Mutating an antibody Fv against a large polyvalent protein associated domain-containing protein

The target was a large polyvalent protein associated domain-containing protein, possibly a single domain of it: MQITINLKEFTGTEAELDRLYNNTAYDESFWVRDRYENLHKVSLAWEQGRGNNYRFVKGDISYYNHHDIVWPNDVTHVEELK

The starting Fv, numbered sequentially along each chain, was: VH: QVQLQQSRAELARPGASVKMSCKASGYTFTDYNIQWVKQRPGQALEWIGYIVPDDGYSKNNQKFKDKATLTADKSSSTAYMQLSSLTSDDSAVYYCARDYYGFDYWGQGTTLTVSS VL: DIVLTQSPAILSVTPGDSVSLSCRASQSIYSFLHWYQQRSHESPRLLITYASNRASGIPSRFSGNGSGTDFTLNINSVETEDFGMYFCQQAFTSTRTFGGGTKLEIK

The predicted pose of the binder on its target:
């Protein structure tokens, strides 16, 4: 069985982030591509923060620092989740 | 209609520099990266690098780090590649392409000939 | 760097034949692989994205499969306009890599 990973355009609206947050588990990983062409395997976190409460986190979502964050404003594509 | 129009063929001598252009139309230039590709006659495609038009960030293949300089002008929707210290190995066709779910639109190519 | 090895280097066929072109990656790239066609004296043309999705306007005789390290481009019933070069490209890293290409030529 072939497992195909597809990316779709992501504009980073609050509605898109809310939908993504509600349709993924706390530690569910998925792929994102940033504006600098880097591909990251991340989970979506929500925290009270400056300007934007959502962040994509590389690695351990329960313990991370600013180097582990991929900010939604820098993400151009997100894995198409079913 | 998305189109990438590249500058005319170049003839240059060894040691010189050339700057070629890639003018985008039919879409919002700052929304997509521009990729650059080299192809010597009868050879494979070789990735050079990309430019992020929105902020001017660029990244090159290590092989081209000191050879190619990538820039963009938002006001004219044009990406540029400058090749320096030319040698005969730089004789090739150079393509620009838009990156959106792969390189979905390509320029027609600019042929560079470097001869003594 | 991720190396893509395409085989065969040259594939000679008669129109109407069905063929498979191979691309093998030096490490897993999951499904982040694209295929391009280049006819003589033309710019490359995007055929397949993410290993298996046909790009806009690509005829259904083209299909792709594979994941991880082994990828295949299939052309069912080759037509005369299909002769030319075919390149795979990994899009797993921010630094793209192309394969060496397969030339599809008339027997």
């Amino acid at each position: 069985m072939q497992i195909t990973i597809n990316l779709k355009e992501f504009t980073g609206t609050e509605a898109e982030l809310d939908r993504l947050y509600n349709n993924t588990a706390y530690d569910e990983s998925f792929w994102v591509r940033d504006r600098y062409e880097n591909l990251h395997k991340v989970s979506l976190a929500w925290e009270q923060g400056r300007g934007n409460n959502y962040r994509f986190v590389k690695g351990d979502i329960s313990y991370y620092n600013h180097h582990d964050i991929v900010w939604p404003n820098d993400v151009t594509h997100v894995e198409e989740l079913k | 209609q998305v189109q990438l129009q590249q500058s005319r063929a170049e003839l240059a001598r060894p040691g010189a520099s050339v700057k070629m252009s890639c003018k985008a139309s039919g879409y919002t230039f700052t929304d997509y990266n521009i990729q650059w590709v080299k192809q010597r006659p009868g050879q494979a495609l070789e990735w050079i690098g990309y430019i992020v038009p929105d902020d001017g960030y660029s990244k090159n293949n290590q092989k081209f780090k000191d050879k190619a300089t990538l820039t963009a002008d938002k006001s004219s929707s044009t990406a540029y590649m400058q090749l320096s210290s030319l040698t005969s190995d730089d004789s090739a066709v150079y393509y620009c392409a838009r990156d959106y779910y792969g390189f979905d639109y390509w320029g027609q190519g600019t042929t560079l000939t470097v001869s003594s | 760097d991720i190396v893509l090895t395409q085989s065969p280097a040259i594939l000679s066929v008669t129109p109407g034949d069905s063929v498979s072109l191979s691309c093998r990656a030096s490490q897993s790239i999951y499904s982040f692989l694209h295929w391009y066609q280049q006819r003589s004296h033309e710019s490359p043309r995007l055929l397949i994205t993410y290993a298996s999705n046909r790009a806009s306007g690509i005829p259904s005789r083209f299909s792709g499969n594979g994941s991880g390290t082994d990828f295949t481009l299939n052309i069912n019933s080759v037509e005369t306009e299909d002769f030319g070069m075919y390149f795979c490209q990994q899009a797993f890293t921010s630094t793209r890599t192309f394969g060496g290409g397969t030339k599809l030529e008339i027997k």

All structures and binding effects described here were predicted by computation, not measured in a laboratory.

The heavy-chain Y50→S/V52→R mutant was predicted to lose a great deal of affinity. In the parent sequence, Y50 hydrogen-bonded to the backbone of target Y36 and lay against target Y36 and E37, while V52 also touched Y36. The mutant could not be placed reliably. Serine probably lacked the reach of tyrosine, and arginine may have been unwelcome near target R35.

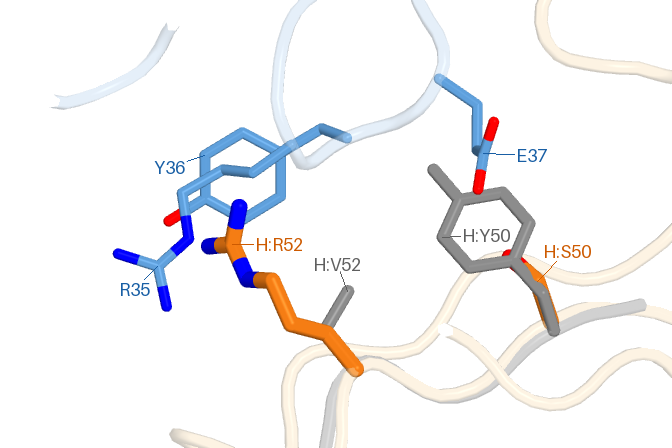
Heavy-chain Y50→S/V52→R is overlaid on the parent pose near target R35, Y36 and E37, with old side chains gray, new ones orange and target residues blue. These views use one predicted model apiece and draw its polar contacts as dashes; the text follows the consensus of the predictions, so the two can differ.

At first look, light-chain S31→D/Y50→A seemed to hurt predicted binding. S31 had hydrogen-bonded to the backbone of target I5, and Y50 had rested against target N6 and L7. No dependable pose emerged. Alanine may have left that surface uncovered, and aspartate may have been costly to bury beside it.

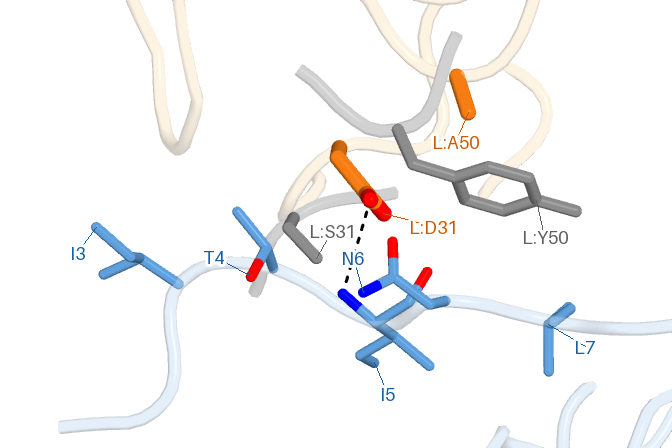
Light-chain S31→D/Y50→A is shown with target I3 through L7.

With heavy-chain Y101→L/light-chain Y50→F, the binder outperformed the parent sequence in the prediction. Heavy-chain Y101 had touched target L7, K8, E9 and H77 and hydrogen-bonded to the E9 backbone, whereas leucine met only L7 and H77. Light-chain F50 kept the contacts with target N6 and L7, suggesting that the hydroxyl was dispensable. The contacts did not explain the gain. Both mutations were carried forward.

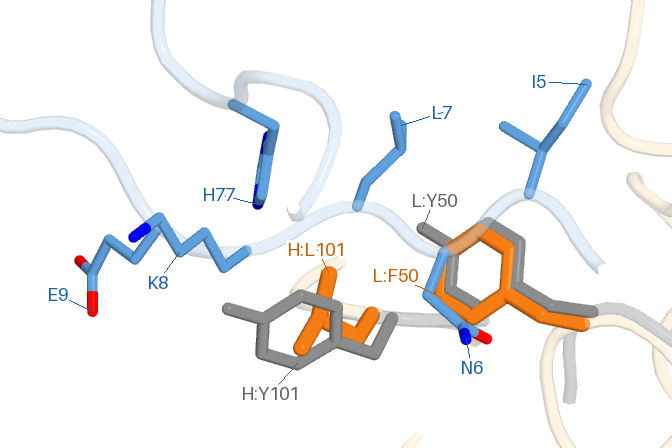
Heavy-chain Y101→L/light-chain Y50→F is shown with target I5 through E9 and H77.

The light-chain A91→E/R96→W mutant was expected to bind far more weakly than the parent sequence. The backbone of A91 had hydrogen-bonded to target R33, and R96 had formed a salt bridge with target E37 despite lying near the like-charged R33. The mutant's position was uncertain. Tryptophan could not supply that bridge, and both larger substitutes may have fitted poorly.

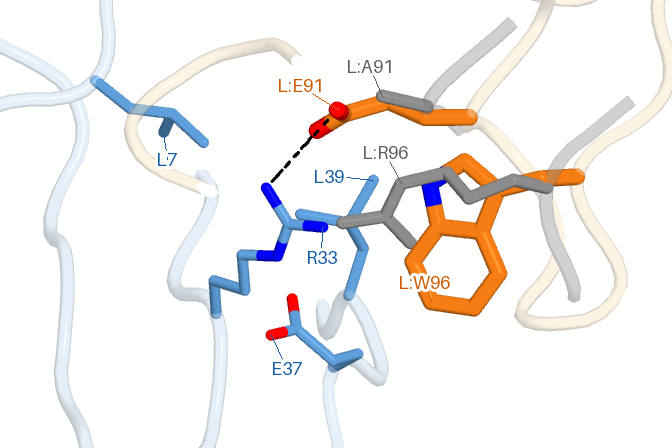
Light-chain A91→E/R96→W is shown with target L7, R33, E37 and L39.

Light-chain S52→Q/R96→Q appeared to hurt modelled binding badly. S52 had only grazed target T4, which made R96 the likelier source of the loss, although no reliable pose was available to check. Neutral glutamine should have relieved any repulsion from target R33, so the salt bridge to target E37 probably mattered more.

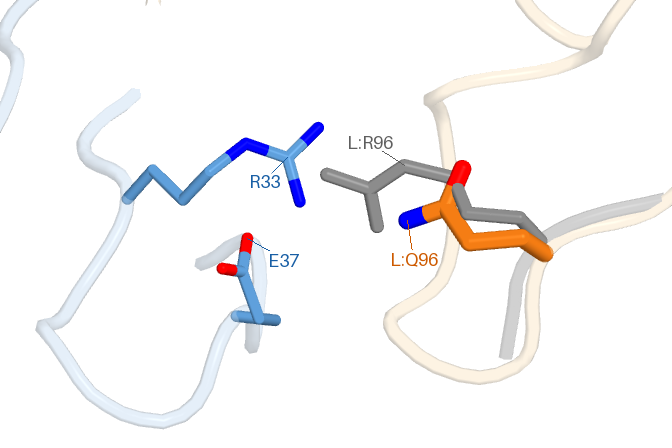
Light-chain R96→Q is overlaid on the parent pose beside target R33 and E37.

When heavy-chain Y50→N/light-chain Y30→R was assessed, its predicted binding fell far short of the parent sequence. Heavy-chain Y50 had covered target Y36 and E37, and light-chain Y30 had leaned on target I5 and W31. The complex could not be modelled with confidence. Asparagine can hydrogen-bond but is short, and arginine probably suited the hydrophobic I5 and W31 patch less well than a ring.

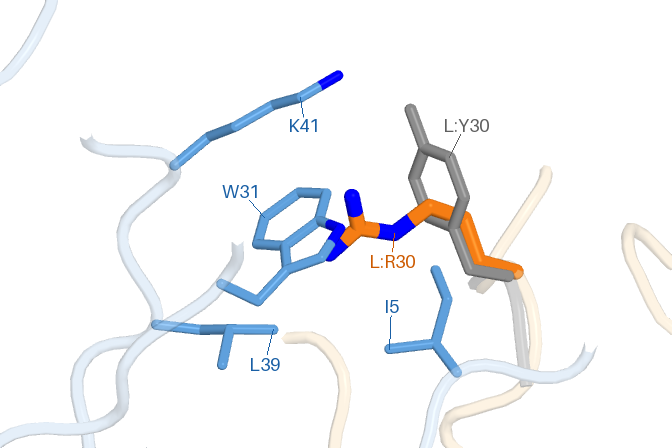
Light-chain Y30→R is overlaid on the parent pose near target I5, W31, L39 and K41.

The heavy-chain N33→F/Y100→N mutant was predicted to suffer a large drop in affinity. N33 had hydrogen-bonded to target E37 and the backbone of target R35. Y100 had touched and hydrogen-bonded to target E9, with its own backbone bonding to target H77. No trustworthy pose was found. Phenylalanine has no polar side-chain atoms to replace those of N33, a plausible cause, though the share of Y100→N was unknown.

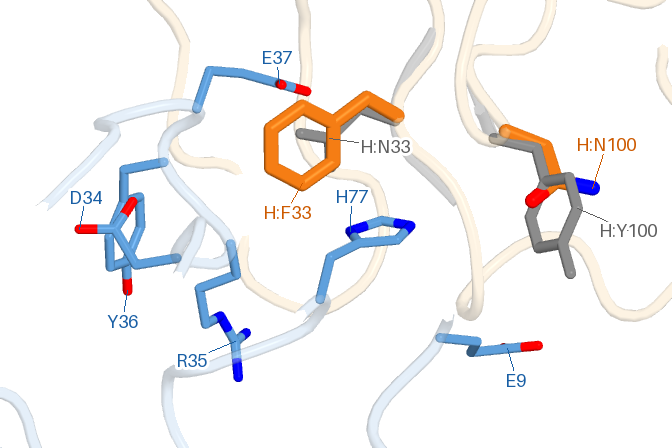
Heavy-chain N33→F/Y100→N is overlaid on the parent pose near target E9, D34 through E37 and H77.

On a quick reading, heavy-chain Y50→I/light-chain Y30→D was very harmful to computed binding, and its placement was unresolved. Isoleucine kept some hydrophobic bulk at heavy-chain 50 but could not hydrogen-bond through its side chain to the target Y36 backbone. Aspartate put a charge where a ring had met target I5 and W31. Either could have been responsible.

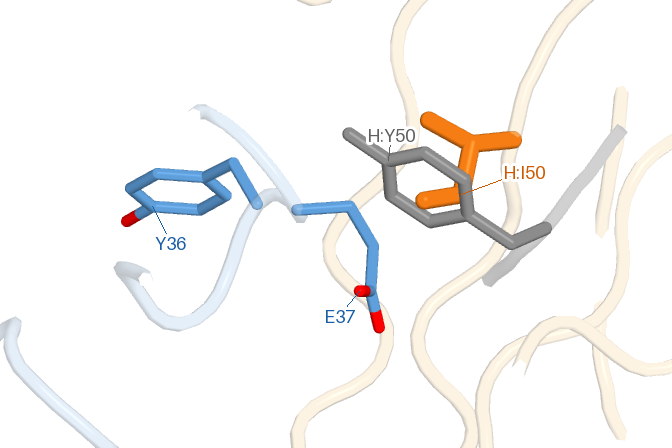
Heavy-chain Y50→I is shown with target Y36 and E37.

Carrying heavy-chain V52→A/Y57→P, the binder greatly underperformed the parent sequence in the model. V52 and Y57 had both nestled against target Y36. Without a credible pose the cause could only be inferred: both replacements offered that ring less surface, and proline may also have distorted the binder's backbone.

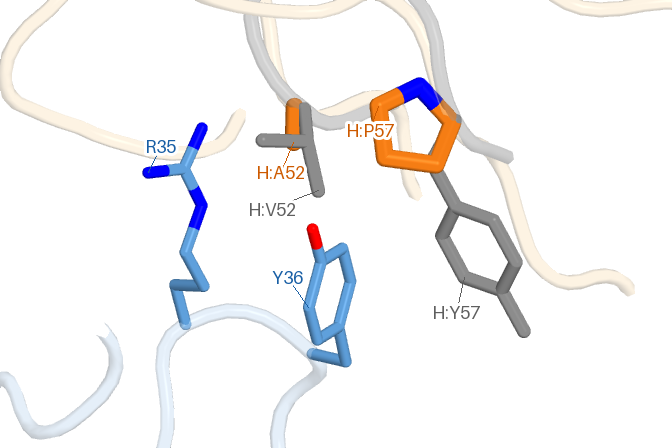
Heavy-chain V52→A/Y57→P is overlaid on the parent pose beside target R35 and Y36.

The light-chain S31→Y/F50→I mutant was predicted to gain affinity. S31 had touched target T4 and hydrogen-bonded to the target I5 backbone, while tyrosine lay against I5 instead. I50 retained target N6 and L7 and reached I5 as well. Nearby, light-chain N53 gained a hydrogen bond to the I5 backbone and contact with N6, and light-chain Y30 lost I5. Heavy-chain Y100 gave up its hydrogen bonds to target E9 and H77 but came to rest against H77. Better hydrophobic cover of I5 may have outweighed the losses. Both mutations entered the parent sequence.

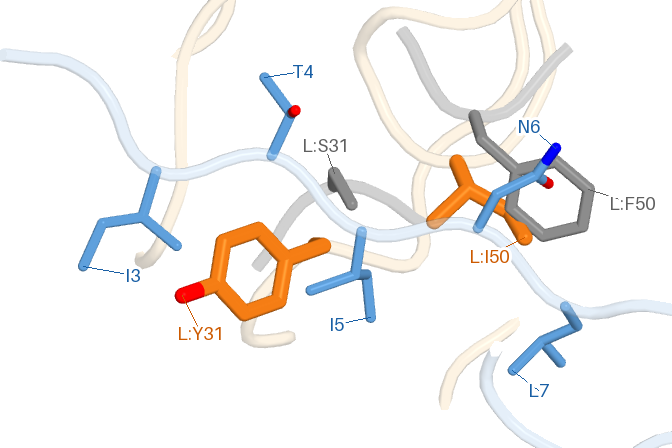
Light-chain S31→Y/F50→I is shown with target I3 through L7.

Heavy-chain D55→L/D99→Y looked strongly detrimental to predicted binding and yielded no convincing pose. D55 had hydrogen-bonded to target Y36, which the leucine side chain could not do. D99 had sat near the like-charged target E37, so replacing it might have seemed helpful. However, target R33 was also close and may have favored an acid, and tyrosine may have been too large.

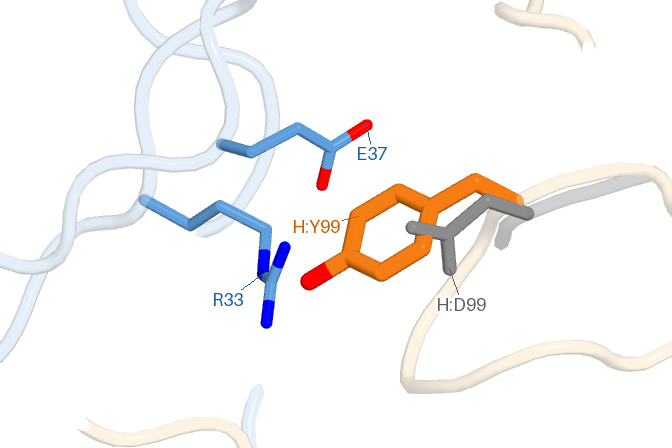
Heavy-chain D99→Y is overlaid on the parent pose beside target R33 and E37.

Assessment of heavy-chain Y57→N/light-chain Y30→M put its expected binding well below the parent sequence, by a large margin. Heavy-chain Y57 had pressed against target Y36, and light-chain Y30 against target W31. The mutant's pose remained in doubt. Both mutations removed a ring from an aromatic partner, and flexible methionine may have been a poor substitute despite being hydrophobic.

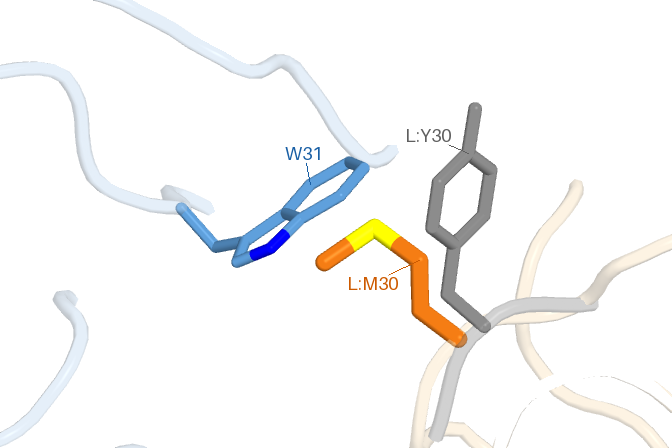
Light-chain Y30→M is overlaid on the parent pose beside target W31.

The heavy-chain D54→W/Y100→D mutant was expected to bind more tightly than the parent sequence. W54 kept the contact that D54 had made with target R35 but lost the salt bridge. Y100 had lain against target E9 and H77, whereas D100 hydrogen-bonded to H77 and sat near the like-charged E9. Meanwhile, heavy-chain Y32 gained contact and a hydrogen bond with E9, and heavy-chain D55 settled against target Y36. Tryptophan often lies favorably against arginine, and the smaller residue at 100 may have made room for Y32. If so, the earlier loss with Y100→N owed more to its partner, N33→F. Both new mutations were kept, with neither isolated as the cause.

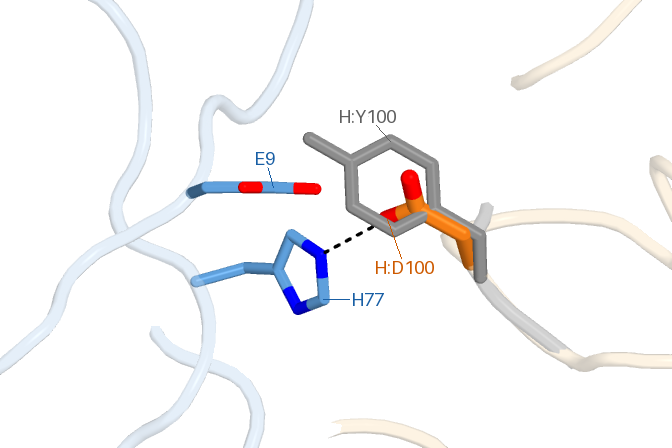
Heavy-chain Y100→D is shown with target E9 and H77.

At a glance, heavy-chain Y50→L/light-chain S94→R seemed to weaken modelled binding severely. Leucine lost the hydrogen bond to the target Y36 backbone and only brushed target E37. Light-chain R94 touched E37, as serine had, without forming a salt bridge. The pose shifted, separating heavy-chain Y32 from target E9 and undoing the close fit of heavy-chain D55 against Y36. This suggested that heavy-chain Y50 helped to position the binder, although R94 may also have pushed it aside.

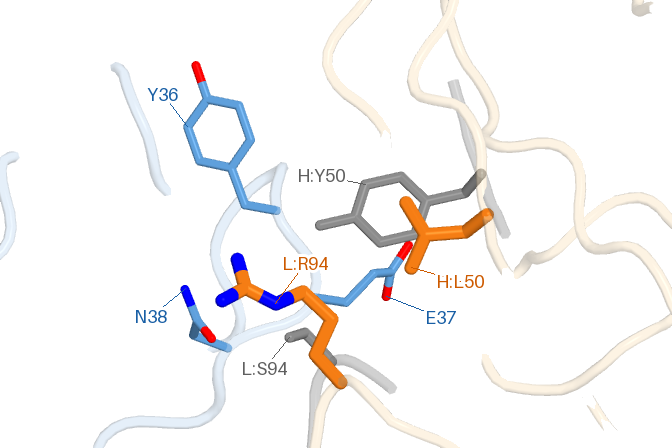
Heavy-chain Y50→L/light-chain S94→R is shown with target Y36, E37 and N38.

With heavy-chain N33→D/light-chain Y31→R, the binder performed far worse than the parent sequence in the prediction, and could not be positioned with any certainty. Aspartate resembles asparagine in shape, but it lacks the amide hydrogen-bond donor and would have faced the negative target E37. Arginine put a charge where light-chain Y31 had covered target I3 and I5. Either mismatch could account for the loss.

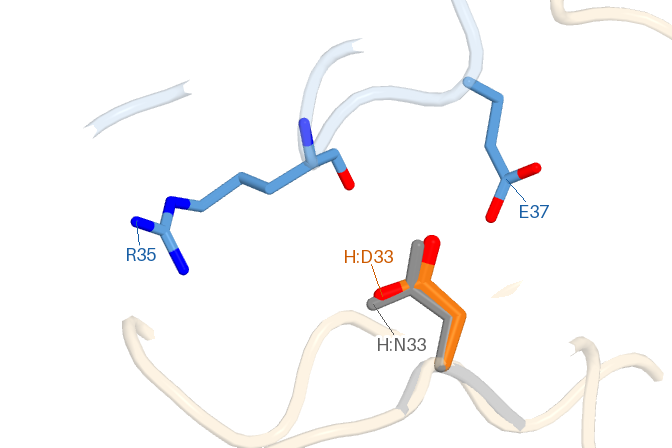
Heavy-chain N33→D is overlaid on the parent pose beside target R35 and E37.

The best design overall carried heavy-chain D54→W/Y100→D/Y101→L and light-chain S31→Y/Y50→I. It was predicted to bind far better than the starting Fv, with moderate confidence in the modelled interface.

Its sequence was: VH: QVQLQQSRAELARPGASVKMSCKASGYTFTDYNIQWVKQRPGQALEWIGYIVPWDGYSKNNQKFKDKATLTADKSSSTAYMQLSSLTSDDSAVYYCARDDLGFDYWGQGTTLTVSS VL: DIVLTQSPAILSVTPGDSVSLSCRASQSIYYFLHWYQQRSHESPRLLITIASNRASGIPSRFSGNGSGTDFTLNINSVETEDFGMYFCQQAFTSTRTFGGGTKLEIK

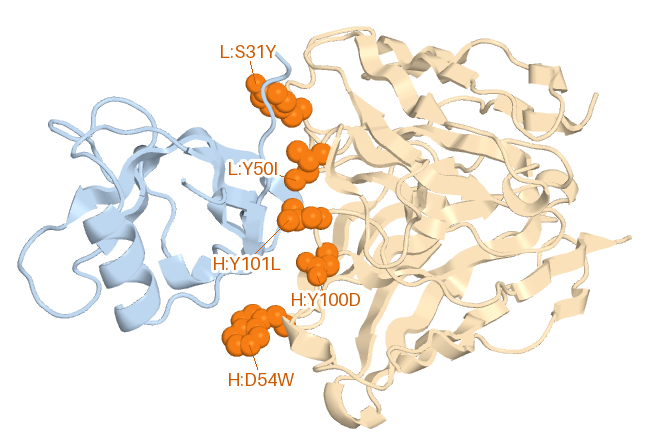
The whole final complex is shown with the target pale blue, the binder pale orange and the side chains that differ from the start as orange spheres.

Because every mutant carried a pair of mutations, the preferences at single positions remained inferences. Around target R35, Y36 and E37, the predictions favored keeping heavy-chain N33 as a neutral hydrogen-bonding amide, heavy-chain Y50 for its ring and hydroxyl, heavy-chain V52 and Y57 as cover for Y36, and heavy-chain D55 as its polar partner. They also favored positive light-chain R96 opposite target E37, and negative heavy-chain D99, which formed a salt bridge with target R33 in the final model. Tryptophan suited heavy-chain 54, beside R35.

Along target I3, I5, L7 and W31, the predictions favored hydrophobic side chains: tyrosines at light-chain 30 and 31, isoleucine at light-chain 50 and leucine at heavy-chain 101. Light-chain F32 and F92 also lined this surface but were never varied. Near target E9 and H77, aspartate was accepted at heavy-chain 100, with heavy-chain Y32 engaging E9.

The predictions argued against charges at light-chain 30 or 31, an acid or a bulky ring at heavy-chain 33, alanine at light-chain 50, neutralizing light-chain R96, and removing the rings of heavy-chain Y50, heavy-chain Y57 or light-chain Y30.